Substitutions in a nanobody against a DUF465 domain-containing protein

The target was a DUF465 domain-containing protein from Aurantimonadaceae: MPICLLSMTMKEEEMIVERKALKLRERMNKLTDRKAQIERRIVEEMRRPLPDSVRLATLKRLRLRMKDEVAAIGRQLRPRLPRPSQPSFS

The starting nanobody, numbered sequentially along its chain, was: QVQLQESGGGLVQAGGSLRLSCKASGITVSTNDMTWYRQAPGKERELVALILTGGIAVTVDSVKGRFTISRDNVQNTVYLEMNNLKPEDTAVYYCNAYDPRVGQDYWGQGTQVTVSS

The predicted pose of the binder on its target:
């Protein structure tokens, strides 16, 4: 097996993996921005003189679903993060 | 004066489709949270779908995959696309606009959707 052909094959696989990870990180950032908007709407609704309990419950469920999706994306990114378990120095 | 005018309701057989429209005047749909509610006879009003000013759209679980909320900022109109309709979707559908900066609600008069089996 020539070294040049093997090297090209490994490079292509690395690029595919890198593109997938980039898309997941972009999706994570978008969800974080959307979660912030949902939090603001929850606070605003709670400050109203007569809060709409149906709208508030819907926003809270959406917040929970976004939290779960962020966690799921984080699990998909774990094999691609820098070495886990390195101690943090403080 | 703010007005919301719903249209597109009617009688449809189960499995059919309808598209509801909510044309707004006096407000801009892109700067308001827009929501579709429905109310069946003898039941409490329930939220069906909403689209926030930032573009986040959500539908409740009972219609997920069947209903889609969207908006057209040029026509100043919000839509509810309803597919694979079931008799339990029978209700009056209401459009609501909420201005989050003022805390003001606006309601349409509703459009009847009837799904026969």
């Amino acid at each position: 097996m020539p070294i040049c052909l093997l090297s090209m094959t490994m490079k292509e696989e690395e690029m595919i993996v890198e593109r997938k990870a980039l898309k997941l990180r972009e999706r994570m950032n978008k969800l974080t921005d959307r979660k912030a908007q949902i939090e603001r709407r929850i606070v605003e609704e709670m400050r109203r003189p007569l809060p709409d309990s149906v709208r508030l419950a819907t926003l809270k469920r959406l917040r929970l679903r976004m939290k779960d999706e962020v966690a799921a994306i984080g699990r998909q990114l774990r094999p691609r993060l820098p070495r886990p378990s390195q101690p943090s120095f403080s | 004066q703010v007005q919301l005018q719903e249209s597109g309701g009617g009688l449809v057989q189960a499995g059919g489709s309808l598209r509801l429209s909510c044309k707004a005047s006096g407000i801009t749909v892109s700067t308001n949270d827009m929501t579709w509610y429905r109310q069946a006879p003898g039941k409490e009003r329930e939220l069906v779908a909403l689209i926030l000013t930032g573009g986040i759209a959500v539908t409740v679980d009972s219609v997920k995959g069947r209903f889609t909320i969207s908006r057209d900022n040029v026509q100043n109109t919000v839509y509810l696309e309803m597919n694979n309709l079931k008799p339990e979707d029978t209700a009056v559908y209401y459009c609501n606009a909420y201005d989050p900066r003022v805390g003001q609600d606006y309601w349409g008069q509703g459009t009847q959707v009837t799904v026969s089996s």

Every structure and binding outcome here was computed rather than measured.

The first variant carried Asp105→Asn in the binder's CDR3 loop, where the aspartate had formed a salt bridge with target Arg48. Predicted affinity fell far below that of the starting design. No reliable pose emerged; the charge may have mattered in this particular binding arrangement.

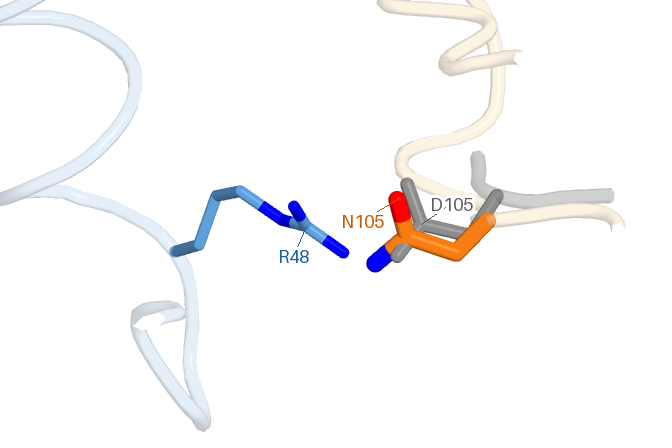
Asp105→Asn overlaid on the earlier pose near target Arg48, with the old side chain gray, the new one orange and the target blue. These views use one predicted model apiece and draw its polar contacts as dashes; the text follows the consensus of the predictions, so the two can differ.

Next came Asp33→Pro in CDR1 with Leu52→Met and Thr53→Ile in CDR2. Asp33 had salt-bridged target Arg41 and Arg55, Leu52 had rested against target Gln37, and Thr53 had hydrogen-bonded to target Gln37 and Arg41. The predicted outcome was a large loss. The binder could not be placed confidently, but removing polar partners of the arginines was a plausible cause.

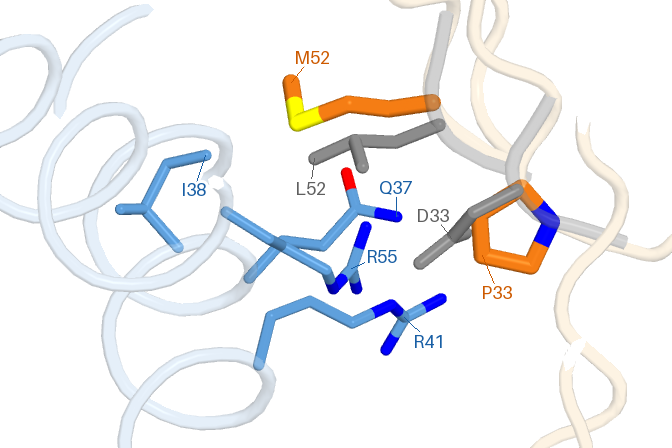
Leu52→Met and Asp33→Pro on the earlier pose, near target Gln37, Arg41 and Arg55.

Asp33→Tyr, Tyr98→Trp and Pro100→Tyr replaced the same aspartate and two CDR3 residues lying against target Arg48 and Arg41, respectively. Modelled affinity decreased relative to the start. The pose was uncertain, leaving lost charge and added bulk as possible reasons.

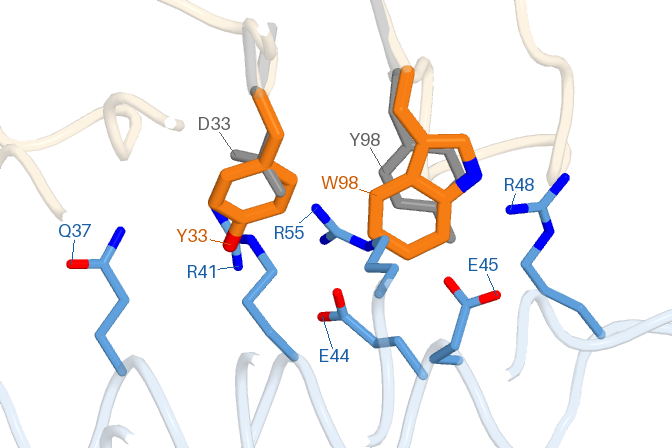
Tyr98→Trp and Asp33→Tyr on the earlier pose, near target Arg41, Arg48 and Arg55.

Gly54→Glu, Tyr98→Pro and Asp105→Ser changed a CDR2 glycine that grazed target Gln37 and both CDR3 partners of target Arg48. Predicted binding was far stronger, and this variant became the current lead. Glu54 lay against target Gln37 and salt-bridged target Arg40 and Arg41, while Pro98 and Ser105 only brushed target Arg48.

The pose also shifted. Binder Thr35 gained a hydrogen bond to target Arg55, binder Arg45 a salt bridge to target Asp52, and the binder's Ala57 backbone a hydrogen bond to target Arg34. Binder Tyr37 and Thr53 lost their hydrogen bonds to target Asp52 and Gln37, respectively, and binder Asp33 stopped packing against target Arg41. An acid probably suited the neighbouring arginines on the target helix, although this variant alone could not apportion credit.

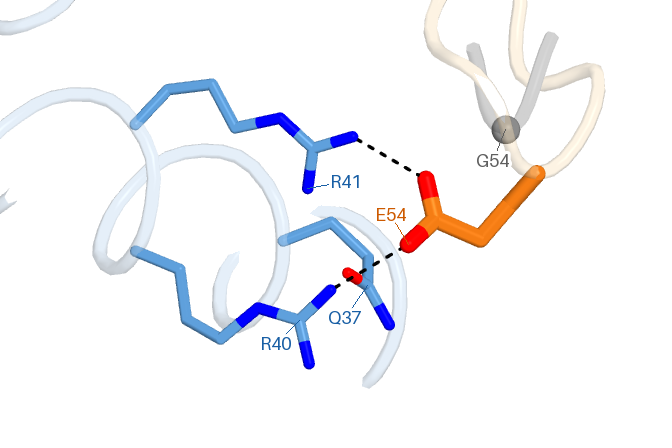
Gly54→Glu with target Gln37, Arg40 and Arg41.

Pro100→Asn altered a CDR3 residue that now only skimmed target Arg48. It appeared to leave computed affinity much lower than the current lead's. Asn100 hydrogen-bonded to that arginine, but binder Ala57 lost its bond to target Arg34. Proline's rigidity may have been worth more than the new contact.

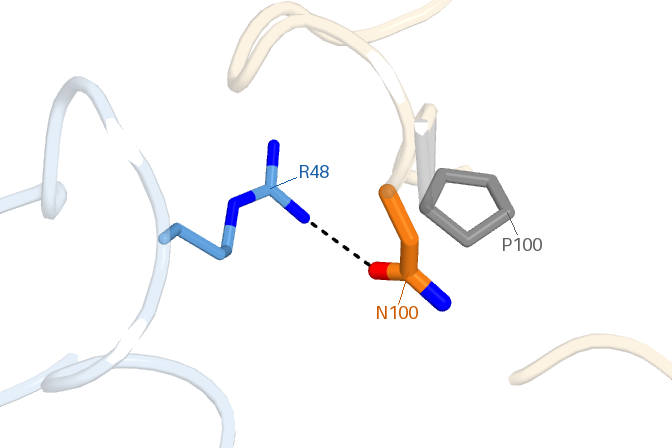
Pro100→Asn with target Arg48.

Asp33→Asn, Ala57→Tyr and Ser105→Thr changed the residues that, respectively, salt-bridged target Arg41, made the backbone bond to target Arg34 and grazed target Arg48. Against the current lead, the prediction was a heavy loss. With no dependable pose, neutralizing the acid and enlarging the alanine both remained suspects.

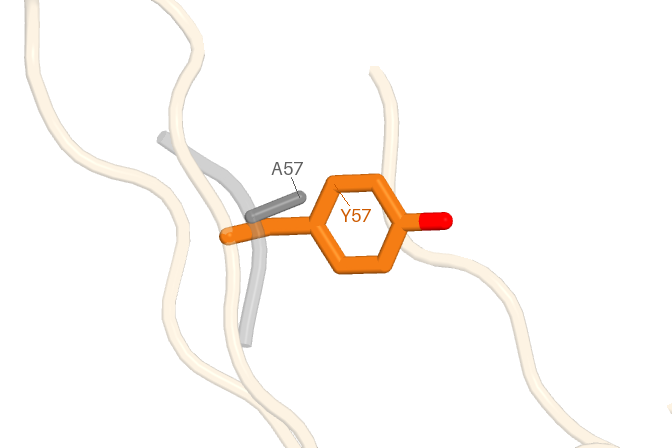
Ala57→Tyr on the earlier pose, with no target residue near enough to draw.

Glu54→Gly, on its own, removed the side chain that met target Gln37, Arg40 and Arg41. Predicted affinity decreased sharply. Glycine made no stable contact, which suggested that the glutamate and its salt bridges supplied much of the current lead's advantage.

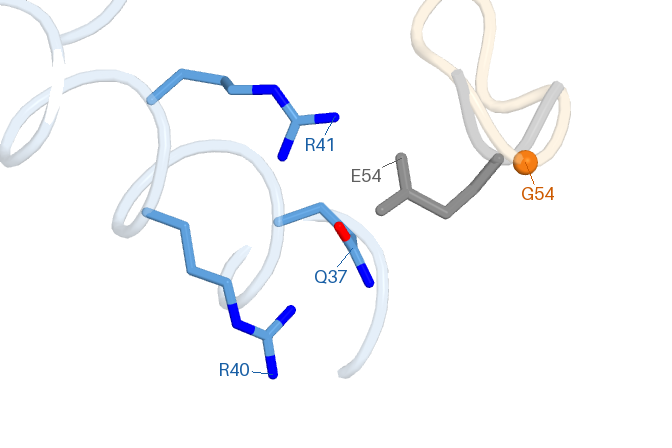
Glu54→Gly with target Gln37, Arg40 and Arg41.

Asp33→Ser, Leu52→Ile and Thr59→Ser followed. Asp33 had paired with target Arg41, Leu52 had leaned on target Gln37 and Arg41, and the Thr59 backbone had hydrogen-bonded to target Arg65. Modelled binding was far weaker than the current lead's. Ile52 met target Ile38 and Arg41, and binder Leu50 reached target Leu59, but neither serine kept its predecessor's bond. Salt bridges from binder Glu54 to target Arg40 and binder Arg45 to target Asp52 also vanished. The new packing apparently could not offset these losses.

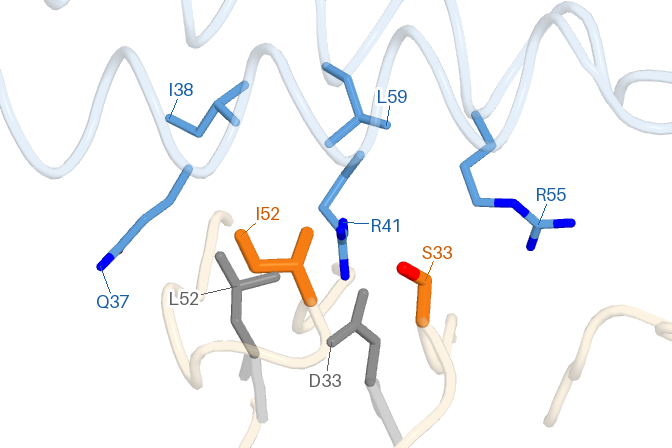
Leu52→Ile and Asp33→Ser with target Ile38, Arg41 and Arg55.

Thr59→Asp put an acid at the CDR2 position whose backbone bonded to target Arg65. This left expected affinity far lower, with no trustworthy pose. Perhaps aspartate disturbed the local backbone; a nearby arginine does not guarantee a salt bridge.

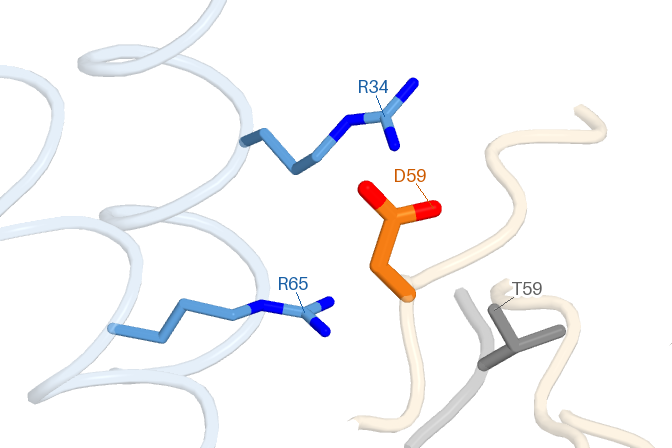
Thr59→Asp on the earlier pose, near target Arg34 and Arg65.

Thr53→Val, Asn96→Tyr and Gly103→Gln came together. Thr53 had hydrogen-bonded to target Arg41, Asn96 had brushed target Arg55, and Gly103 had skirted the target loop at Arg48, Pro49 and Leu50. The computed outcome was a large loss. The pose was doubtful, but valine lacks threonine's hydroxyl, and the larger CDR3 residues may have caused crowding.

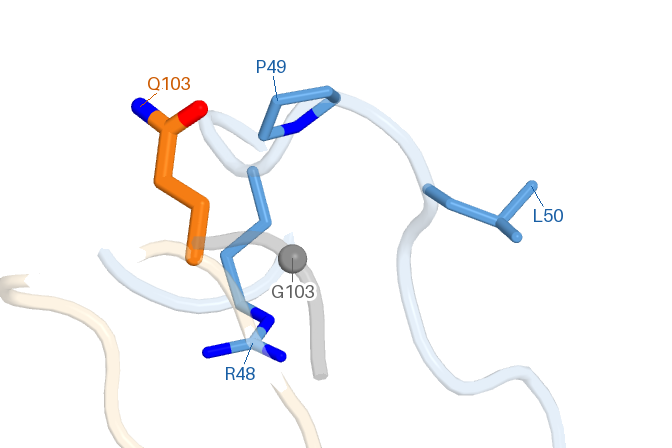
Gly103→Gln with target Arg48, Pro49 and Leu50.

Thr35→Glu, Glu54→Trp and Thr59→Phe replaced the binder's partners for target Arg55, for Arg40 and Arg41, and for Arg65, respectively. Predicted affinity dropped steeply. No convincing pose was found, although losing Glu54 alone might have sufficed.

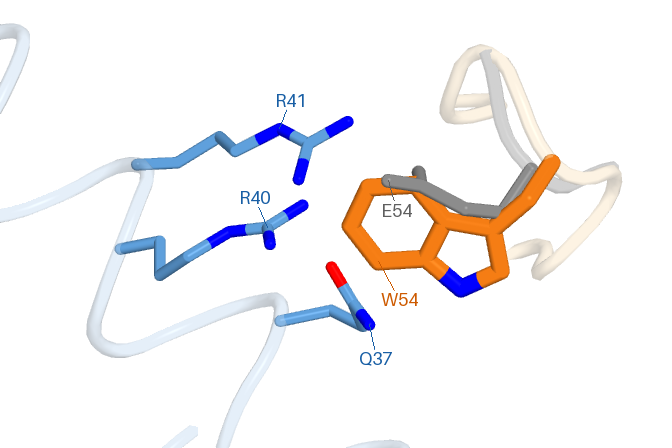
Glu54→Trp on the earlier pose, near target Gln37, Arg40 and Arg41.

Gln104→Trp enlarged a CDR3 residue whose backbone hydrogen-bonded to target Arg48. This variant was predicted to bind far more weakly than the current lead. Its placement was too uncertain for contacts to explain why.

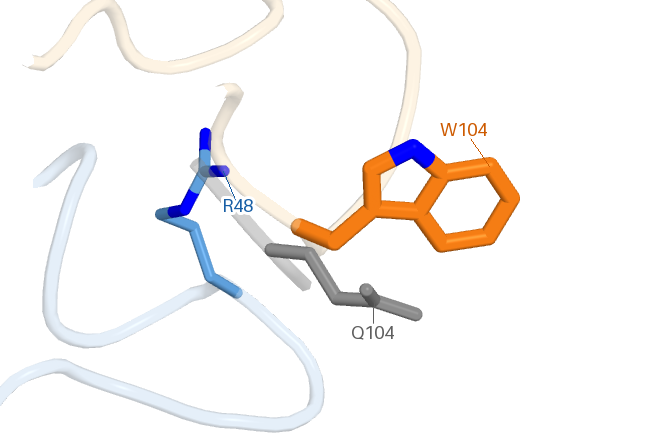
Gln104→Trp with target Arg48.

Glu54→Arg reversed the charge facing target Arg40 and Arg41, while Pro98→Tyr and Val102→Gly changed light contacts around target Arg48. Together they left modelled affinity much lower. There was no reliable pose, but repulsion between arginines was a likely contributor.

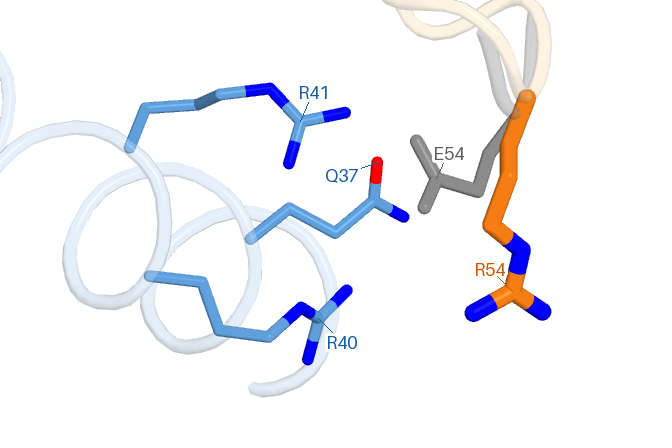
Glu54→Arg with target Gln37, Arg40 and Arg41.

Thr35→Gln, Ala57→Trp and Pro98→Phe enlarged residues that, respectively, bonded to target Arg55, bonded to target Arg34 and grazed target Arg48. The predicted result was a severe loss. The complex could not be modelled confidently, possibly because the added bulk did not fit.

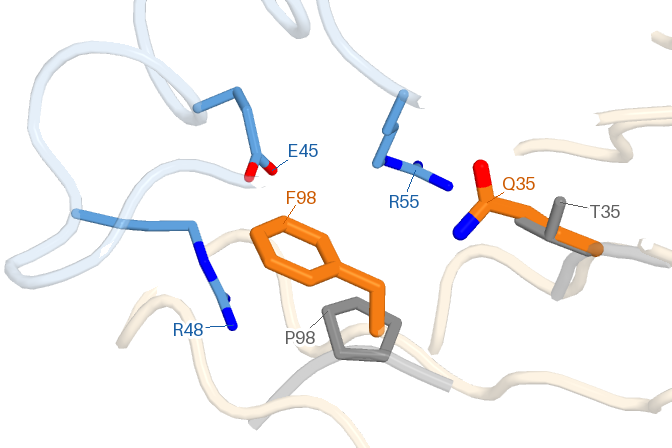
Pro98→Phe and Thr35→Gln on the earlier pose, near target Glu45, Arg48 and Arg55.

Glu54→Leu, Ile56→Tyr and Gly103→Arg changed the acid facing target Arg40 and Arg41, an isoleucine against target Arg34 and Gln37, and the glycine beside the target loop. Computed affinity decreased greatly. Tyr56 lay against target Arg34, Ile38 and Met66, and Arg103 hardly touched the loop. Leu54 still met target Gln37 but could form no salt bridges, suggesting that packing there was no substitute for charge.

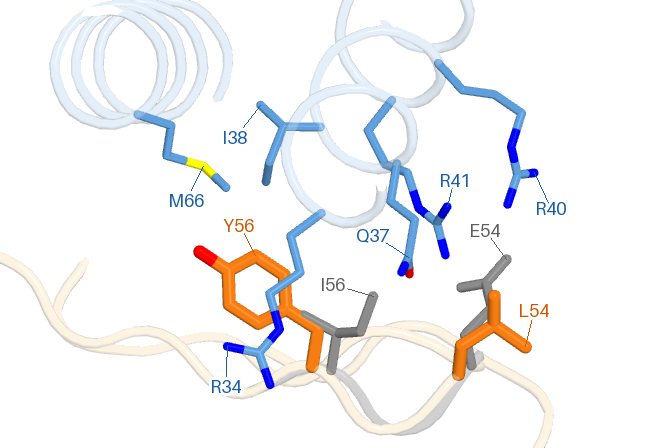
Ile56→Tyr and Glu54→Leu with target Arg34, Gln37, Ile38, Arg40, Arg41 and Met66.

Val58→Leu lengthened a CDR2 side chain that sat against target Leu62 and Met66. Predicted binding was stronger, and this variant became the current lead. Leu58 contacted target Ile38 and Leu62, binder Tyr37 regained its hydrogen bond to target Asp52, and binder Leu52 stopped packing against target Gln37. Leucine's longer reach probably fitted this hydrophobic patch better.

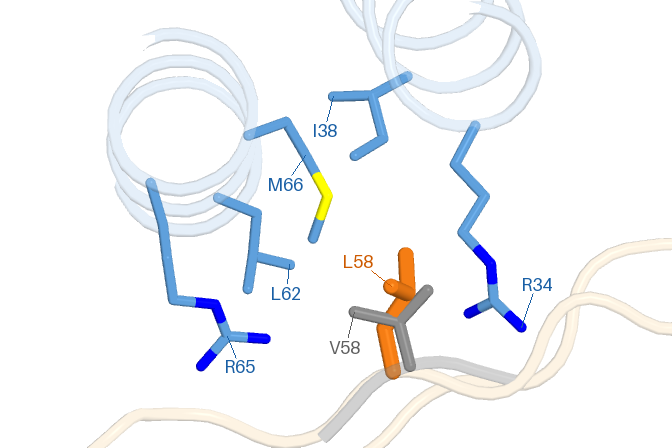
Val58→Leu with target Ile38, Leu62 and Met66.

Leu52→Ile moved the branch point of a side chain resting on target Arg41. It left predicted affinity far below the current lead's. Ile52 touched target Gln37 and Arg41, and binder Leu58 added target Met66, but binder Ala57 lost its bond to target Arg34. Branching nearer the backbone may have distorted CDR2.

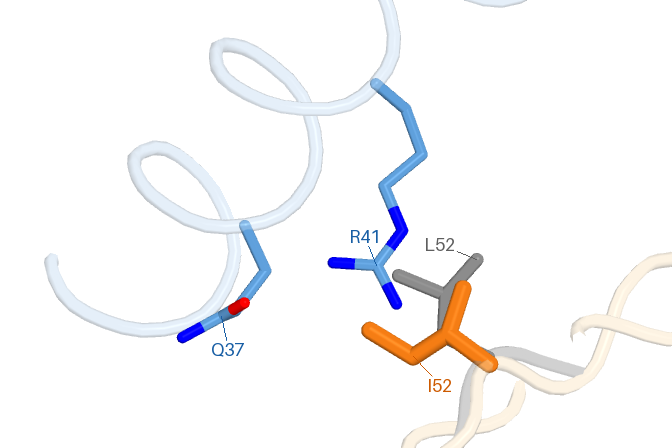
Leu52→Ile with target Gln37 and Arg41.

Gly103→Arg, now alone, replaced the glycine that skimmed target Arg48, Pro49 and Leu50. The modelled outcome was a large loss. Arg103 made a backbone hydrogen bond to target Arg48, while binder Ala57 again lost its bond to target Arg34. A bulky, positive residue may have been ill suited to this arginine-rich surface.

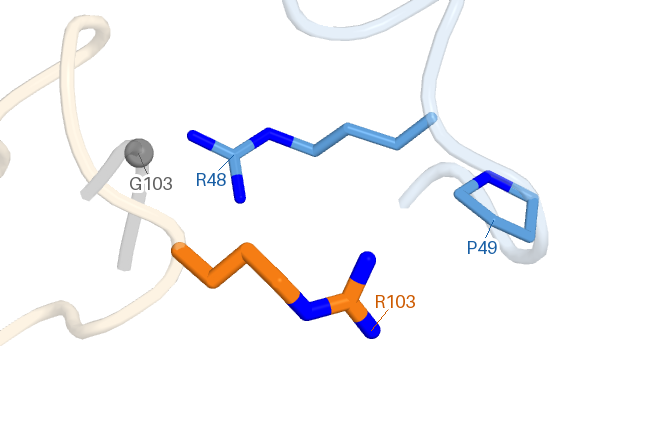
Gly103→Arg near target Arg48 and Pro49, with the old binder overlaid on the new pose.

Ile56→Glu, Thr59→Asp and Gln104→Asp placed acids where the binder had lain against target Arg34 and Gln37, bonded to target Arg65 and brushed target Arg48. Predicted affinity decreased sharply, and the pose was unresolved. Thr59→Asp had already been costly alone and may have been so again.

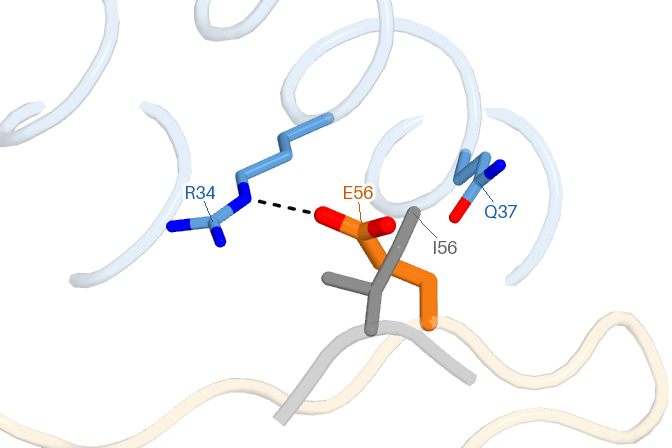
Ile56→Glu with target Arg34 and Gln37.

The best design overall carried Gly54→Glu, Val58→Leu, Tyr98→Pro and Asp105→Ser. It was predicted to bind far better than the start, with moderate confidence in the modelled interface. Its sequence was: QVQLQESGGGLVQAGGSLRLSCKASGITVSTNDMTWYRQAPGKERELVALILTEGIALTVDSVKGRFTISRDNVQNTVYLEMNNLKPEDTAVYYCNAPDPRVGQSYWGQGTQVTVSS

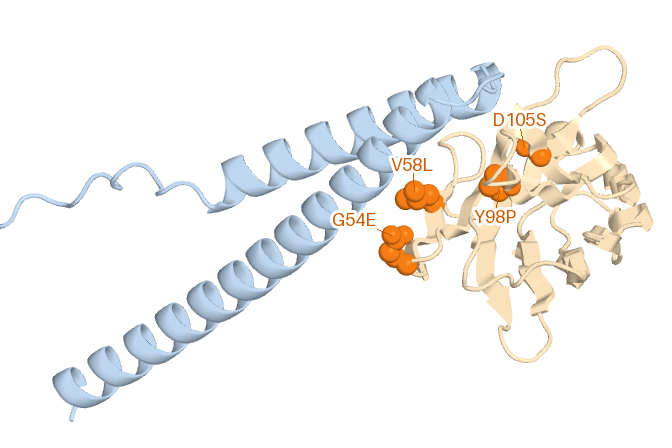
The final complex, with the target pale blue, the binder pale orange and the side chains that differ from the start as orange spheres.

The predictions favored a binder that met this target's helical arginines with well-placed acids and hydrogen bonds, mainly from CDR2. The clearest preferences were glutamate at binder position 54, facing target Arg40 and Arg41, and leucine at 58, against target Ile38 and Leu62. Around them, binder Asp33 paired with target Arg41 and Arg55, and binder Thr35 and Thr53 hydrogen-bonded to target Arg55 and Arg41, respectively, although none of these three was changed alone. The backbones of binder Ala57 and Thr59 held target Arg34 and Arg65.

The predictions also favored keeping the binder's Leu52, Pro100, Gly103 and Gln104, with CDR3 lying lightly on the target loop. They disfavored removing the acid at 54, placing aspartate at 59 and adding bulk at 103 or 104. Neither extra negative charge nor an extra contact was enough in itself, and new contacts repeatedly failed to improve predicted binding when the backbone bond to target Arg34 was lost.